The starting design is a helical minibinder of 93 residues, modelled with its first and fourth helices lying against a bacterial RNA methyltransferase. Every structure here is a prediction, and every statement about binding is inferred from those predictions, with nothing measured.

Target sequence: MVQRIAALLPDAEQRRMFGGRAFFADGNMLVCVRKDESLMVRVGAADYEAALAEPGVGPCDGTGRPMRGWVVVRPASLEGDALAHWVGRASAFVATLPPK

Starting binder sequence: SRREEVMSLFELVMLLVMSDEEDLEEIKKEHSPALVKFAEAIAKMIKEGVIEFDDAEDLIWEHWDEFKKEIDSENPEEFLEKVFKEHREKLKQ

Co-folded model of the target and the binder:
Amino acid sequence: MVQRIAALLPDAEQRRMFGGRAFFADGNMLVCVRKDESLMVRVGAADYEAALAEPGVGPCDGTGRPMRGWVVVRPASLEGDALAHWVGRASAFVATLPPK
Amino acid sequence: SRREEVMSLFELVMLLVMSDEEDLEEIKKEHSPALVKFAEAIAKMIKEGVIEFDDAEDLIWEHWDEFKKEIDSENPEEFLEKVFKEHREKLKQ
């Protein structure tokens, strides 16, 4: 999965995180591939409820409280064109943020 | 650099909030004890619902010079609690 995302985000900075790899644009995290191949996706507060309603999507709740504006997508929901869809939603949100 | 300092803080805060424990102690060793304690205090307040992660990130990027001074202060948690609670009250209006 990391290689598929790197092909979609050739200019993104990558960092090791969560036993996997996080992708950044100008200091803003876009997505993180976790050790279990699930994808953390930064969708932002405005898109959060819509993203949660999609199949295979859950909150980033870690040890309890959900992080508003962040979702986790199950590996089964990232097959085919779905990965590019989720990377695209993260990119669209992060493009609204100031560069760091 | 300022960018690298803030990014390092928020990578650590995110790890602490999401609690993927296999890497946590190893990552803490890569940072000063003062920075680790500062990040732990921020993560605790996010977990408690005092402030959202994105709002804490925005505040710290905007006011880094003030937050940076508090990392090595005597009571950084008191500073963080005041700033984040004031922000939370502003959002309720």

Along helix 1, the binder's Met14, Leu15, Val17 and Met18 cover a largely hydrophobic patch formed by the target's Met17, Phe18, Cys60, Gly62, Met67 and Trp70. Earlier in that helix, Met7 rests on target Phe24 and Gly27, Arg3 lies against target Asp26 and Lys100, and Glu4 and Glu11 form salt bridges with target Arg15.

On helix 4, Phe53 meets target Met67 and Trp70, and Trp61 leans on target Lys100. The binder's Asp54 and Glu57 both pair with target Arg42, and Asp54 also hydrogen-bonds to target Trp70. From the preceding loop, Glu52 reaches target Arg65 and Arg68. Each variant below carries mutations in the binder and is compared with the running best, initially this design.

The first variant combines Asp23Trp with Trp61Glu, and computed binding goes down sharply. The binder adopts a different pose, in which Glu61 has no lasting partner and Trp23, at a previously unengaged position in helix 2, only grazes target Pro66, Met67 and Arg68. Losing the ring that lay against target Lys100 may matter, but the two mutations cannot be separated.

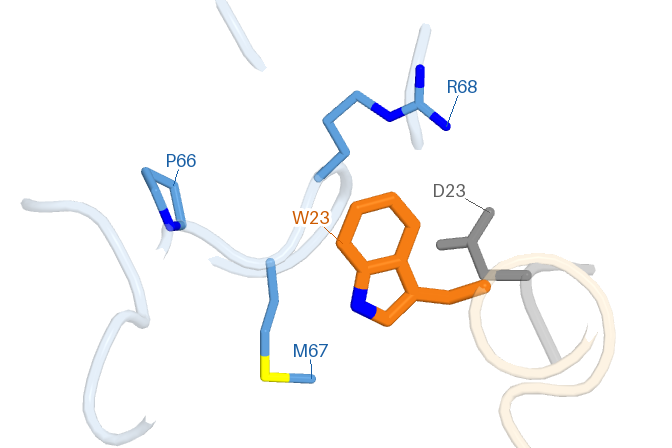
Asp23Trp near target Pro66, Met67 and Arg68, with the earlier binder superimposed, the old side chain gray, the new one orange and target residues blue. Each close-up shows one of several predicted models, with close polar atoms joined by dashes; the text goes by what most predictions agree on, which may be fewer bonds.

Glu4Asp with Asp54Glu is predicted to bind far more weakly. Both mutations preserve charge, and Asp4 still pairs with target Arg15. Glu54, however, loses the salt bridge to target Arg42 and the hydrogen bond to target Trp70, while binder Met14 comes away from target Phe18 and Met67. One extra methylene probably puts the carboxylate out of position.

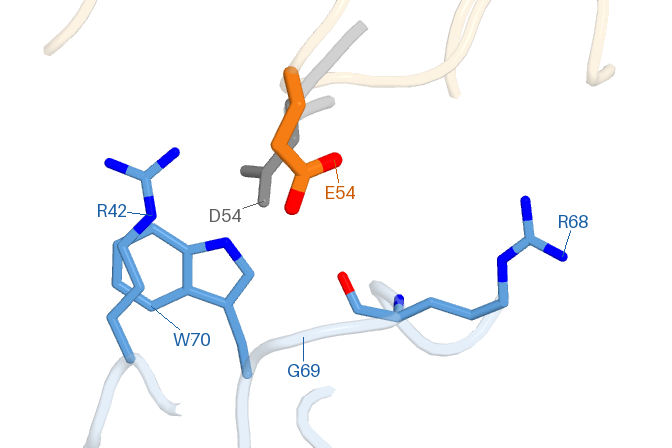
Asp54Glu with target Arg42, Arg68, Gly69 and Trp70.

With Met18His and Gly49Tyr, computed binding goes down. His18 stays on target Phe18, Cys60 and Met67 but loses Gly62, and the loop residue Tyr49 settles against target Arg65. A rigid, polar ring may suit this patch less well than flexible methionine, or the loop may need glycine's backbone freedom.

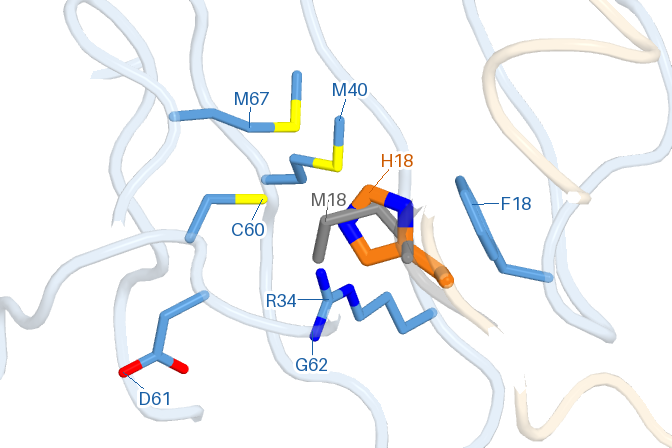
Met18His among target residues including Phe18, Cys60, Gly62 and Met67.

Leu15Tyr with Phe53Tyr is predicted to bind more tightly. Tyr15 keeps leucine's contacts with target Met17 and Phe18 and adds a hydrogen bond to the Phe18 backbone. Tyr53 sits on target Met67 and Trp70 as phenylalanine did, and binder Met14 gains target Met40. The new hydrogen bond is a plausible cause, since it adds a polar anchor without giving up packing, although neither mutation is tested alone. Both are carried forward in the new running best.

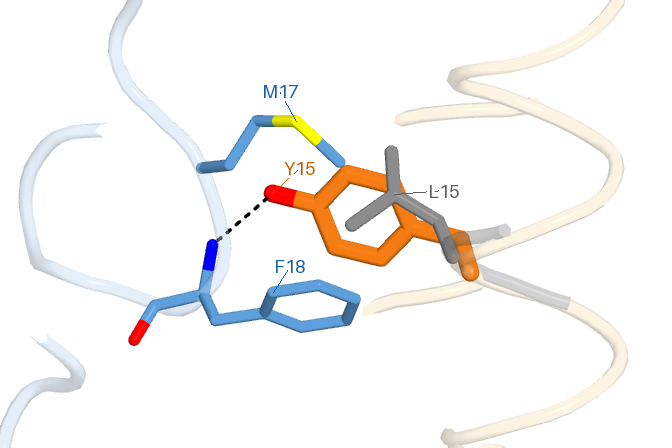
Leu15Tyr with target Met17 and Phe18.

Met7Lys and Trp61Gln together are predicted to destabilize the complex severely. Met7 had been lying on target Arg15, Phe24 and Gly27, whereas Lys7 merely brushes target Thr63 in a rearranged complex, and Gln61 loses target Lys100. Lysine is probably unwelcome beside an arginine, and the loss of tryptophan may add to the cost.

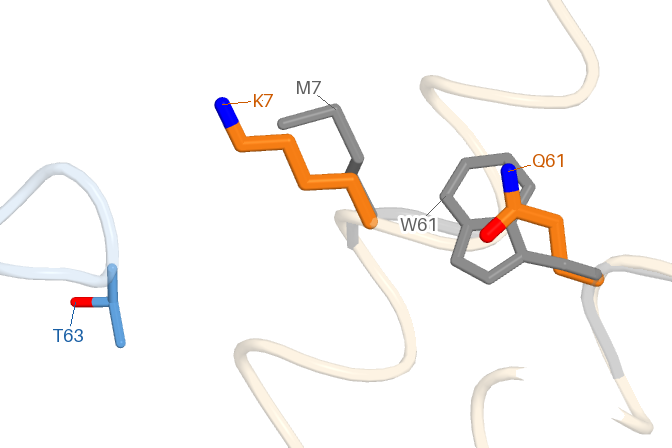
Met7Lys and Trp61Gln with target Thr63, the earlier binder superimposed.

Next come Met18Tyr and Gly49Trp, which lower computed binding. Tyr18 touches target Cys60, Asp61 and Met67 but gives up Phe18 and Gly62, while Trp49 lies on target Arg65. Some contacts appear elsewhere, but binder Val17 loses target Met67 and binder Tyr53 loses target Trp70, suggesting that the bulky rings disturb their neighbours' fit.

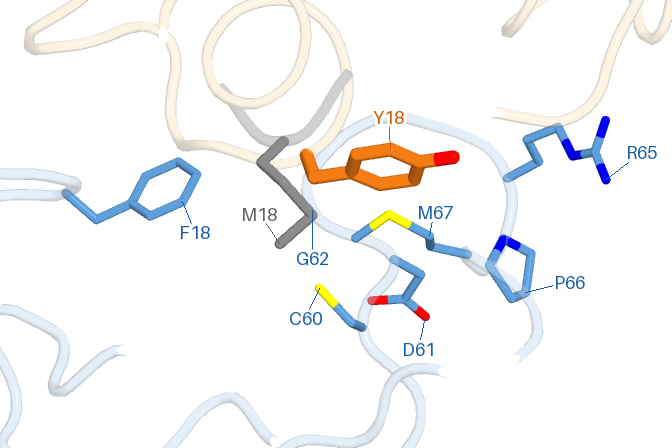
Met18Tyr among target residues including Phe18, Cys60, Asp61 and Met67.

The variant with Glu4Met and Glu57Val is predicted to bind much more weakly. The glutamates had formed salt bridges with target Arg15 and Arg42, respectively. Neither hydrophobic replacement holds a contact, and the binder docks differently, so one or both charge pairs probably help to orient it.

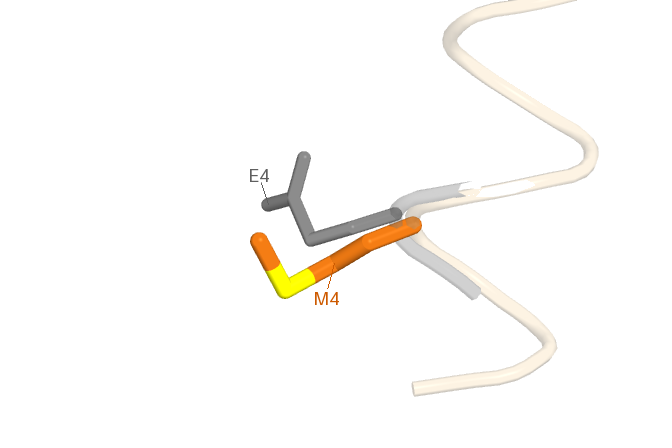
Glu4Met with the earlier binder superimposed and no target residue near enough to draw.

With Asp23Ser and Phe67Tyr, computed binding goes up. Neither position touches the target consistently, before or after, so direct contacts do not explain the gain. Elsewhere, binder Glu57 adds packing and a salt bridge with target Lys100, and binder Arg3 reaches target Gly27, which may reflect a small adjustment in how the helices sit. This variant becomes the running best, keeping both mutations alongside Tyr15 and Tyr53.

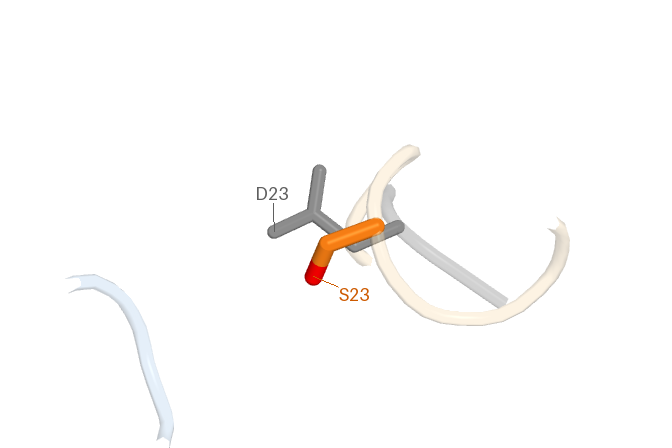
Asp23Ser, with no target residue near enough to draw.

Ile27Val with Lys90Arg leaves computed binding essentially unchanged. These are conservative substitutions in helices 2 and 5, and neither the old nor the new side chains have a regular partner on the target. The running best stays as it is.

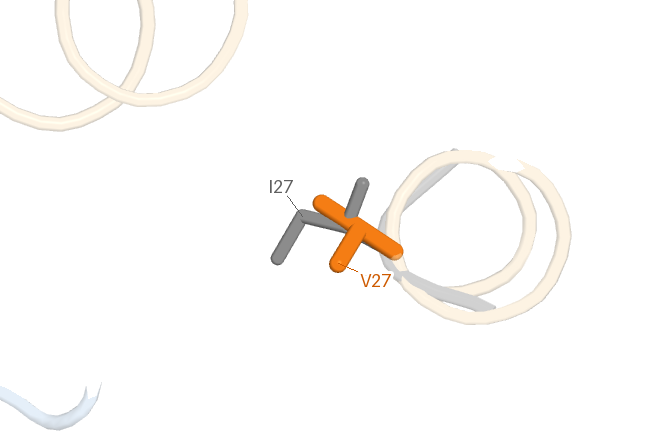
Ile27Val, with no target residue within drawing range.

Combining Met7Tyr with Ser19Gly sends computed binding far down. The binder takes another pose, with Tyr7 hydrogen-bonded to the backbone of target Thr63 and the Gly19 backbone bonded to target Arg42. Tyrosine may be too bulky for methionine's place on target Arg15, Phe24 and Gly27, and glycine could also loosen the loop after helix 1.

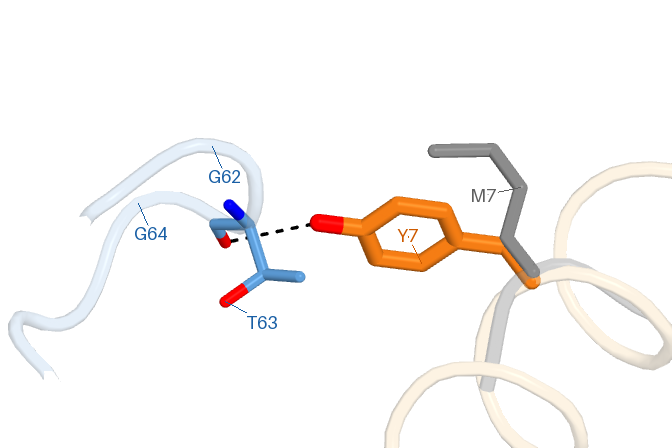
Met7Tyr with target Gly62, Thr63 and Gly64, the earlier binder superimposed.

Val6Ile with Met7Tyr is predicted to destabilize the complex greatly. Position 6 loses only a glancing contact with target Lys100. Tyr7 stays on target Phe24 and Gly27 and hydrogen-bonds to target Glu13, but no longer lies along target Arg15. The binder's Arg3, Glu11 and Glu52 also lose contacts, as though making room for the ring strains the wider interface.

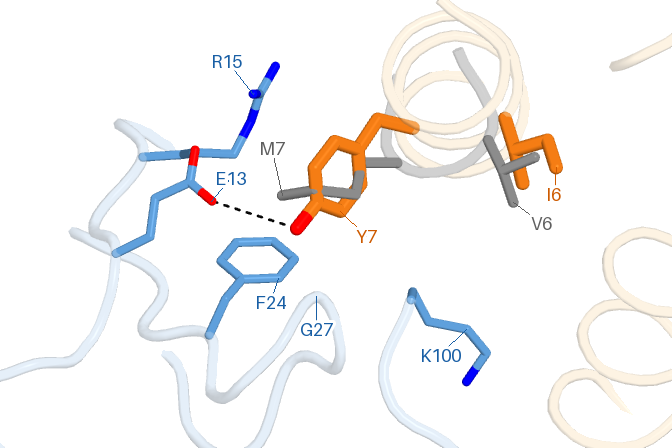
Met7Tyr and Val6Ile with target Glu13, Arg15, Phe24, Gly27 and Lys100.

Glu11Gln and Met18Gln give a variant predicted to bind far more weakly. Neutral Gln11 cannot keep the salt bridge to target Arg15, and in a changed pose it occupies the patch around target Phe18. Gln18 moves off that patch to hydrogen-bond with target Gly27, Met29 and Arg42. Removing a charge pair and a hydrophobic anchor together probably undermines the original arrangement.

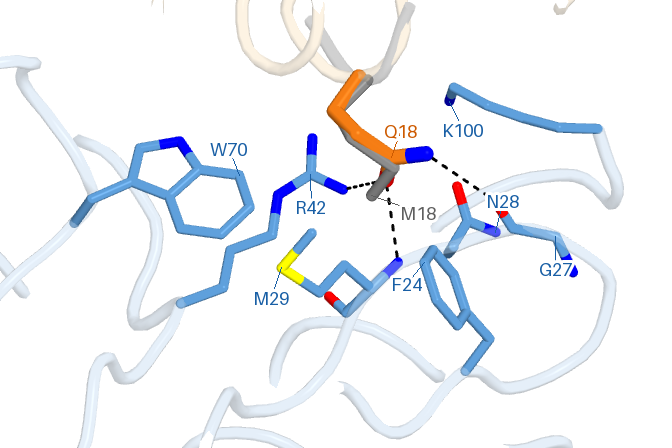
Met18Gln near target residues including Gly27, Asn28, Met29, Arg42 and Trp70, the earlier binder superimposed.

When Met7Tyr is paired with Lys90Arg, computed binding drops steeply. Tyr7 again keeps target Phe24 and Gly27 while losing Arg15, and binder Arg3 loses target Gly27. Arg90 has no stable contact and was already part of a variant with no clear effect, so this comparison points to the tyrosine as the likely cause.

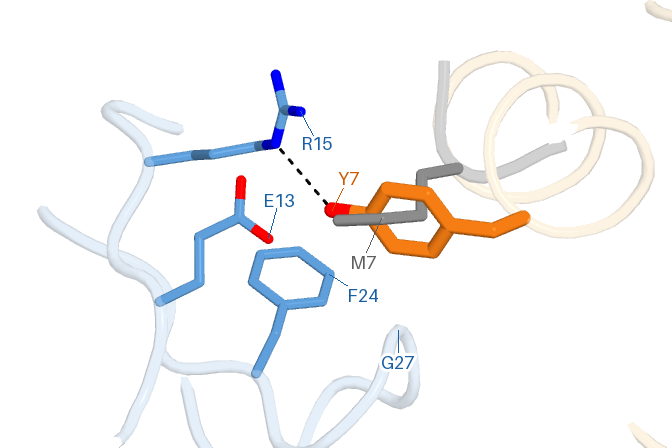
Met7Tyr with target Glu13, Arg15, Phe24 and Gly27.

Arg3Thr with Ser19Lys is predicted to bind more weakly. Arg3 spanned target Asp26, Gly27 and Lys100, forming a salt bridge with the aspartate. The shorter Thr3 reaches only Lys100, whose backbone it hydrogen-bonds, while Lys19 rests on target Thr63. These new contacts apparently do not replace arginine's reach and charge.

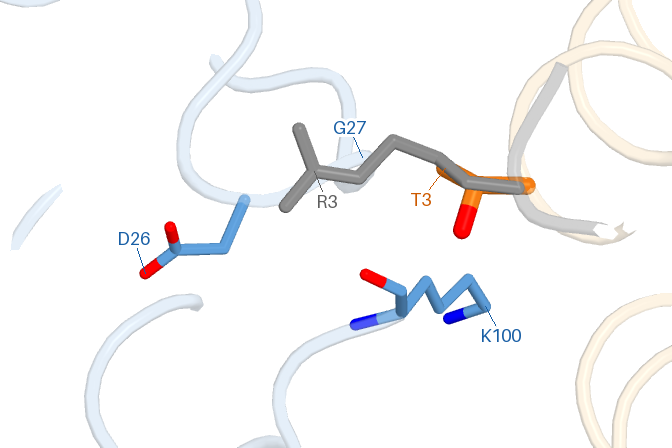
Arg3Thr with target Asp26, Gly27 and Lys100.

Asp54Glu and Glu57Arg are predicted to destabilize the complex strongly. Their salt bridges to target Arg42 disappear, as does the one from position 57 to target Lys100. In the resulting pose, Glu54 lies on target Phe18 and Arg57 skims target Gly62. Placing a positive charge opposite two basic residues probably compounds the poor fit of a longer acid at position 54.

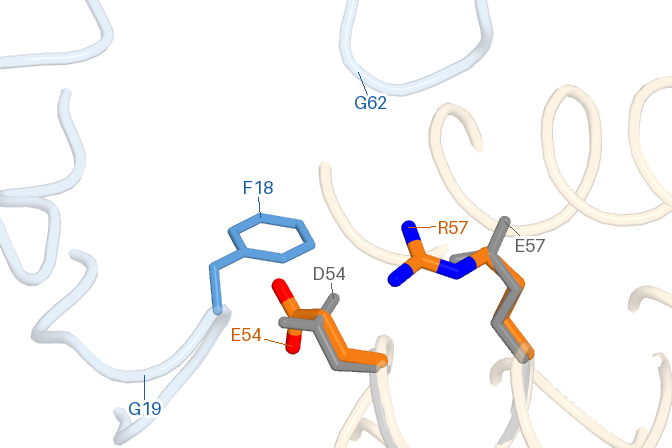
Asp54Glu and Glu57Arg with target Phe18, Gly19 and Gly62, the earlier binder superimposed.

With Met7Glu and Ile46Val, computed binding goes down by a large margin. The binder shifts, leaving Glu7 without a consistent partner and breaking the bridge from binder Glu57 to target Lys100, although the Val46 backbone now bonds to target Arg15. An acid at position 7 might seem a good match for that arginine, but the site appears to need nonpolar packing.

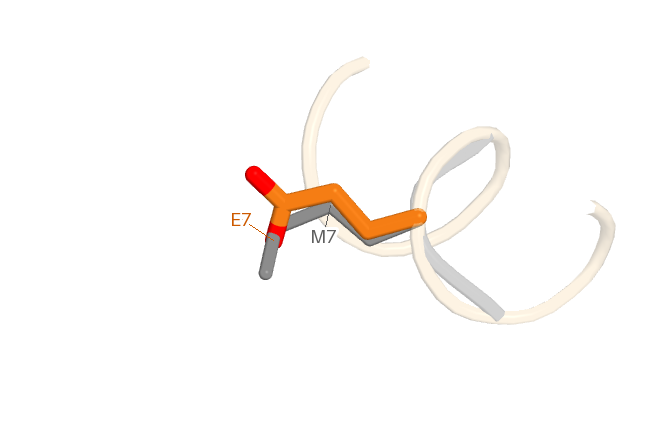
Met7Glu with the earlier binder superimposed and no target residue close enough to show.

Glu11Ile with Tyr15Phe lowers computed binding. Ile11 still lies on target Arg15, Met17 and Phe24, and Phe15 on target Met17 and Phe18. What goes is the salt bridge to Arg15 and the hydrogen bond to the Phe18 backbone, along with binder Met7's contact with Arg15. With so much packing preserved, at least one of those polar interactions probably contributes.

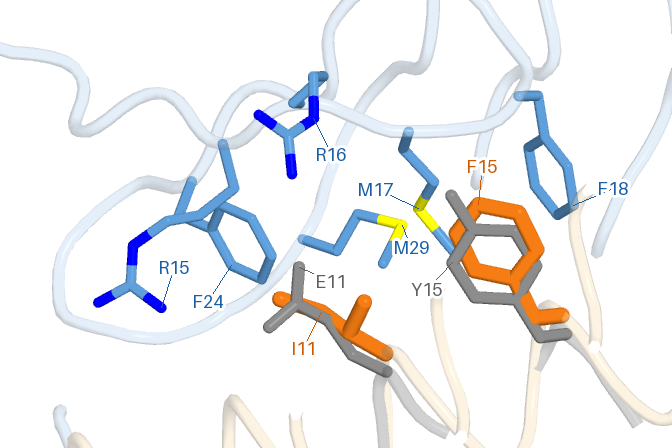
Glu11Ile and Tyr15Phe among target residues including Arg15, Met17, Phe18 and Phe24.

The variant carrying Glu11Arg and Asp54Ser is predicted to bind much more weakly. Arg11 loses the pairing with target Arg15 and bonds to the backbone of target Arg16, bringing two positive charges close together. Ser54 offers target Arg42 only a hydrogen bond and no longer bonds to target Trp70. Both changes plausibly spoil the charge match with this basic surface.

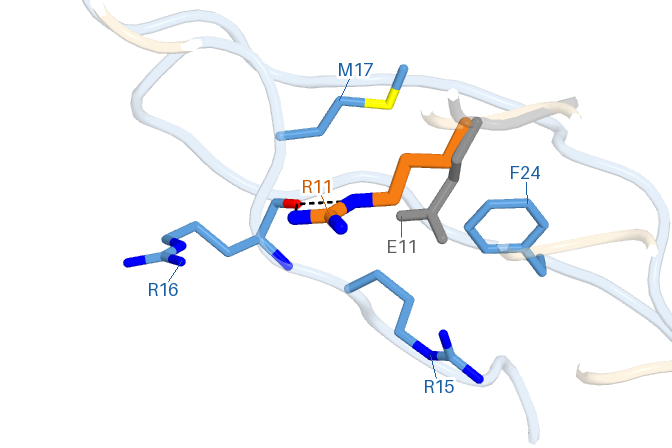
Glu11Arg with target Arg15, Arg16, Met17 and Phe24.

Met18Gln with Asp20Glu brings computed binding down sharply. Gln18 remains on target Phe18 and Cys60 and hydrogen-bonds to target Arg34 and the backbones of Cys60 and Gly62, while binder Val17 loses target Met67. Position 20 has no lasting contact in either form. An amide must shed water to enter an interface, and its new hydrogen bonds may not repay that cost.

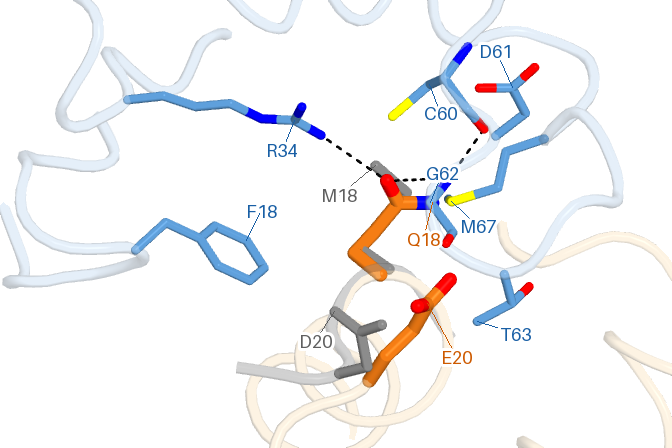
Met18Gln and Asp20Glu with target residues including Phe18, Arg34, Cys60 and Gly62.

The best design overall carries Leu15Tyr, Asp23Ser, Phe53Tyr and Phe67Tyr. It is predicted to bind far more tightly than the starting design, and its interface is modelled with confidence.

Final binder sequence: SRREEVMSLFELVMYLVMSDEESLEEIKKEHSPALVKFAEAIAKMIKEGVIEYDDAEDLIWEHWDEYKKEIDSENPEEFLEKVFKEHREKLKQ

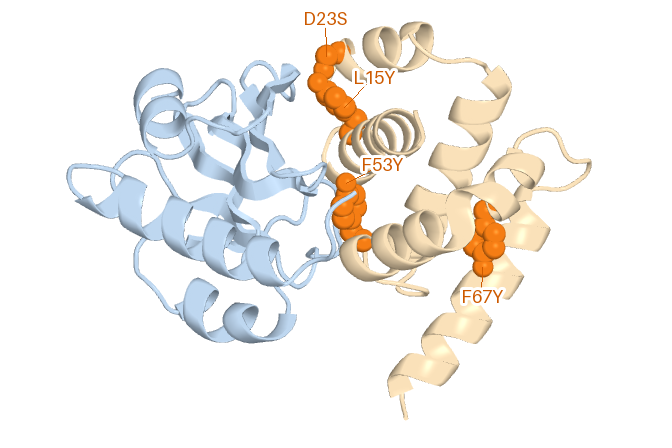
The whole final complex, with the target pale blue, the binder pale orange and side chains that differ from the start as orange spheres.

The predictions favor a binder with a hydrophobic centre and well-placed charges around it, though the paired mutations make each residue's share an inference. Helix 1 does best with flexible, nonpolar methionines at position 7, against target Arg15, Phe24 and Gly27, and at position 18, against target Phe18, Cys60 and Gly62. The binder's Met14 and Val17, never varied, and an aromatic ring at 53 complete the packing around target Met67 and Trp70. Tyrosine at 15 supplies both packing and a bond to the target's backbone.

Around this centre, the models favor binder Glu11 facing target Arg15, a short Asp54 facing target Arg42 and Trp70, and Glu57 between target Arg42 and Lys100. They also favor keeping binder Arg3 beside target Asp26 and binder Trp61 on target Lys100, along with the binder's Ser23 and Tyr67 as a pair away from the interface. The changes to avoid are charged or bulky aromatic residues at 7, polar or aromatic ones at 18, a longer acid at 54, and removal or reversal of the interface charges, even when the replacement offers new hydrogen bonds.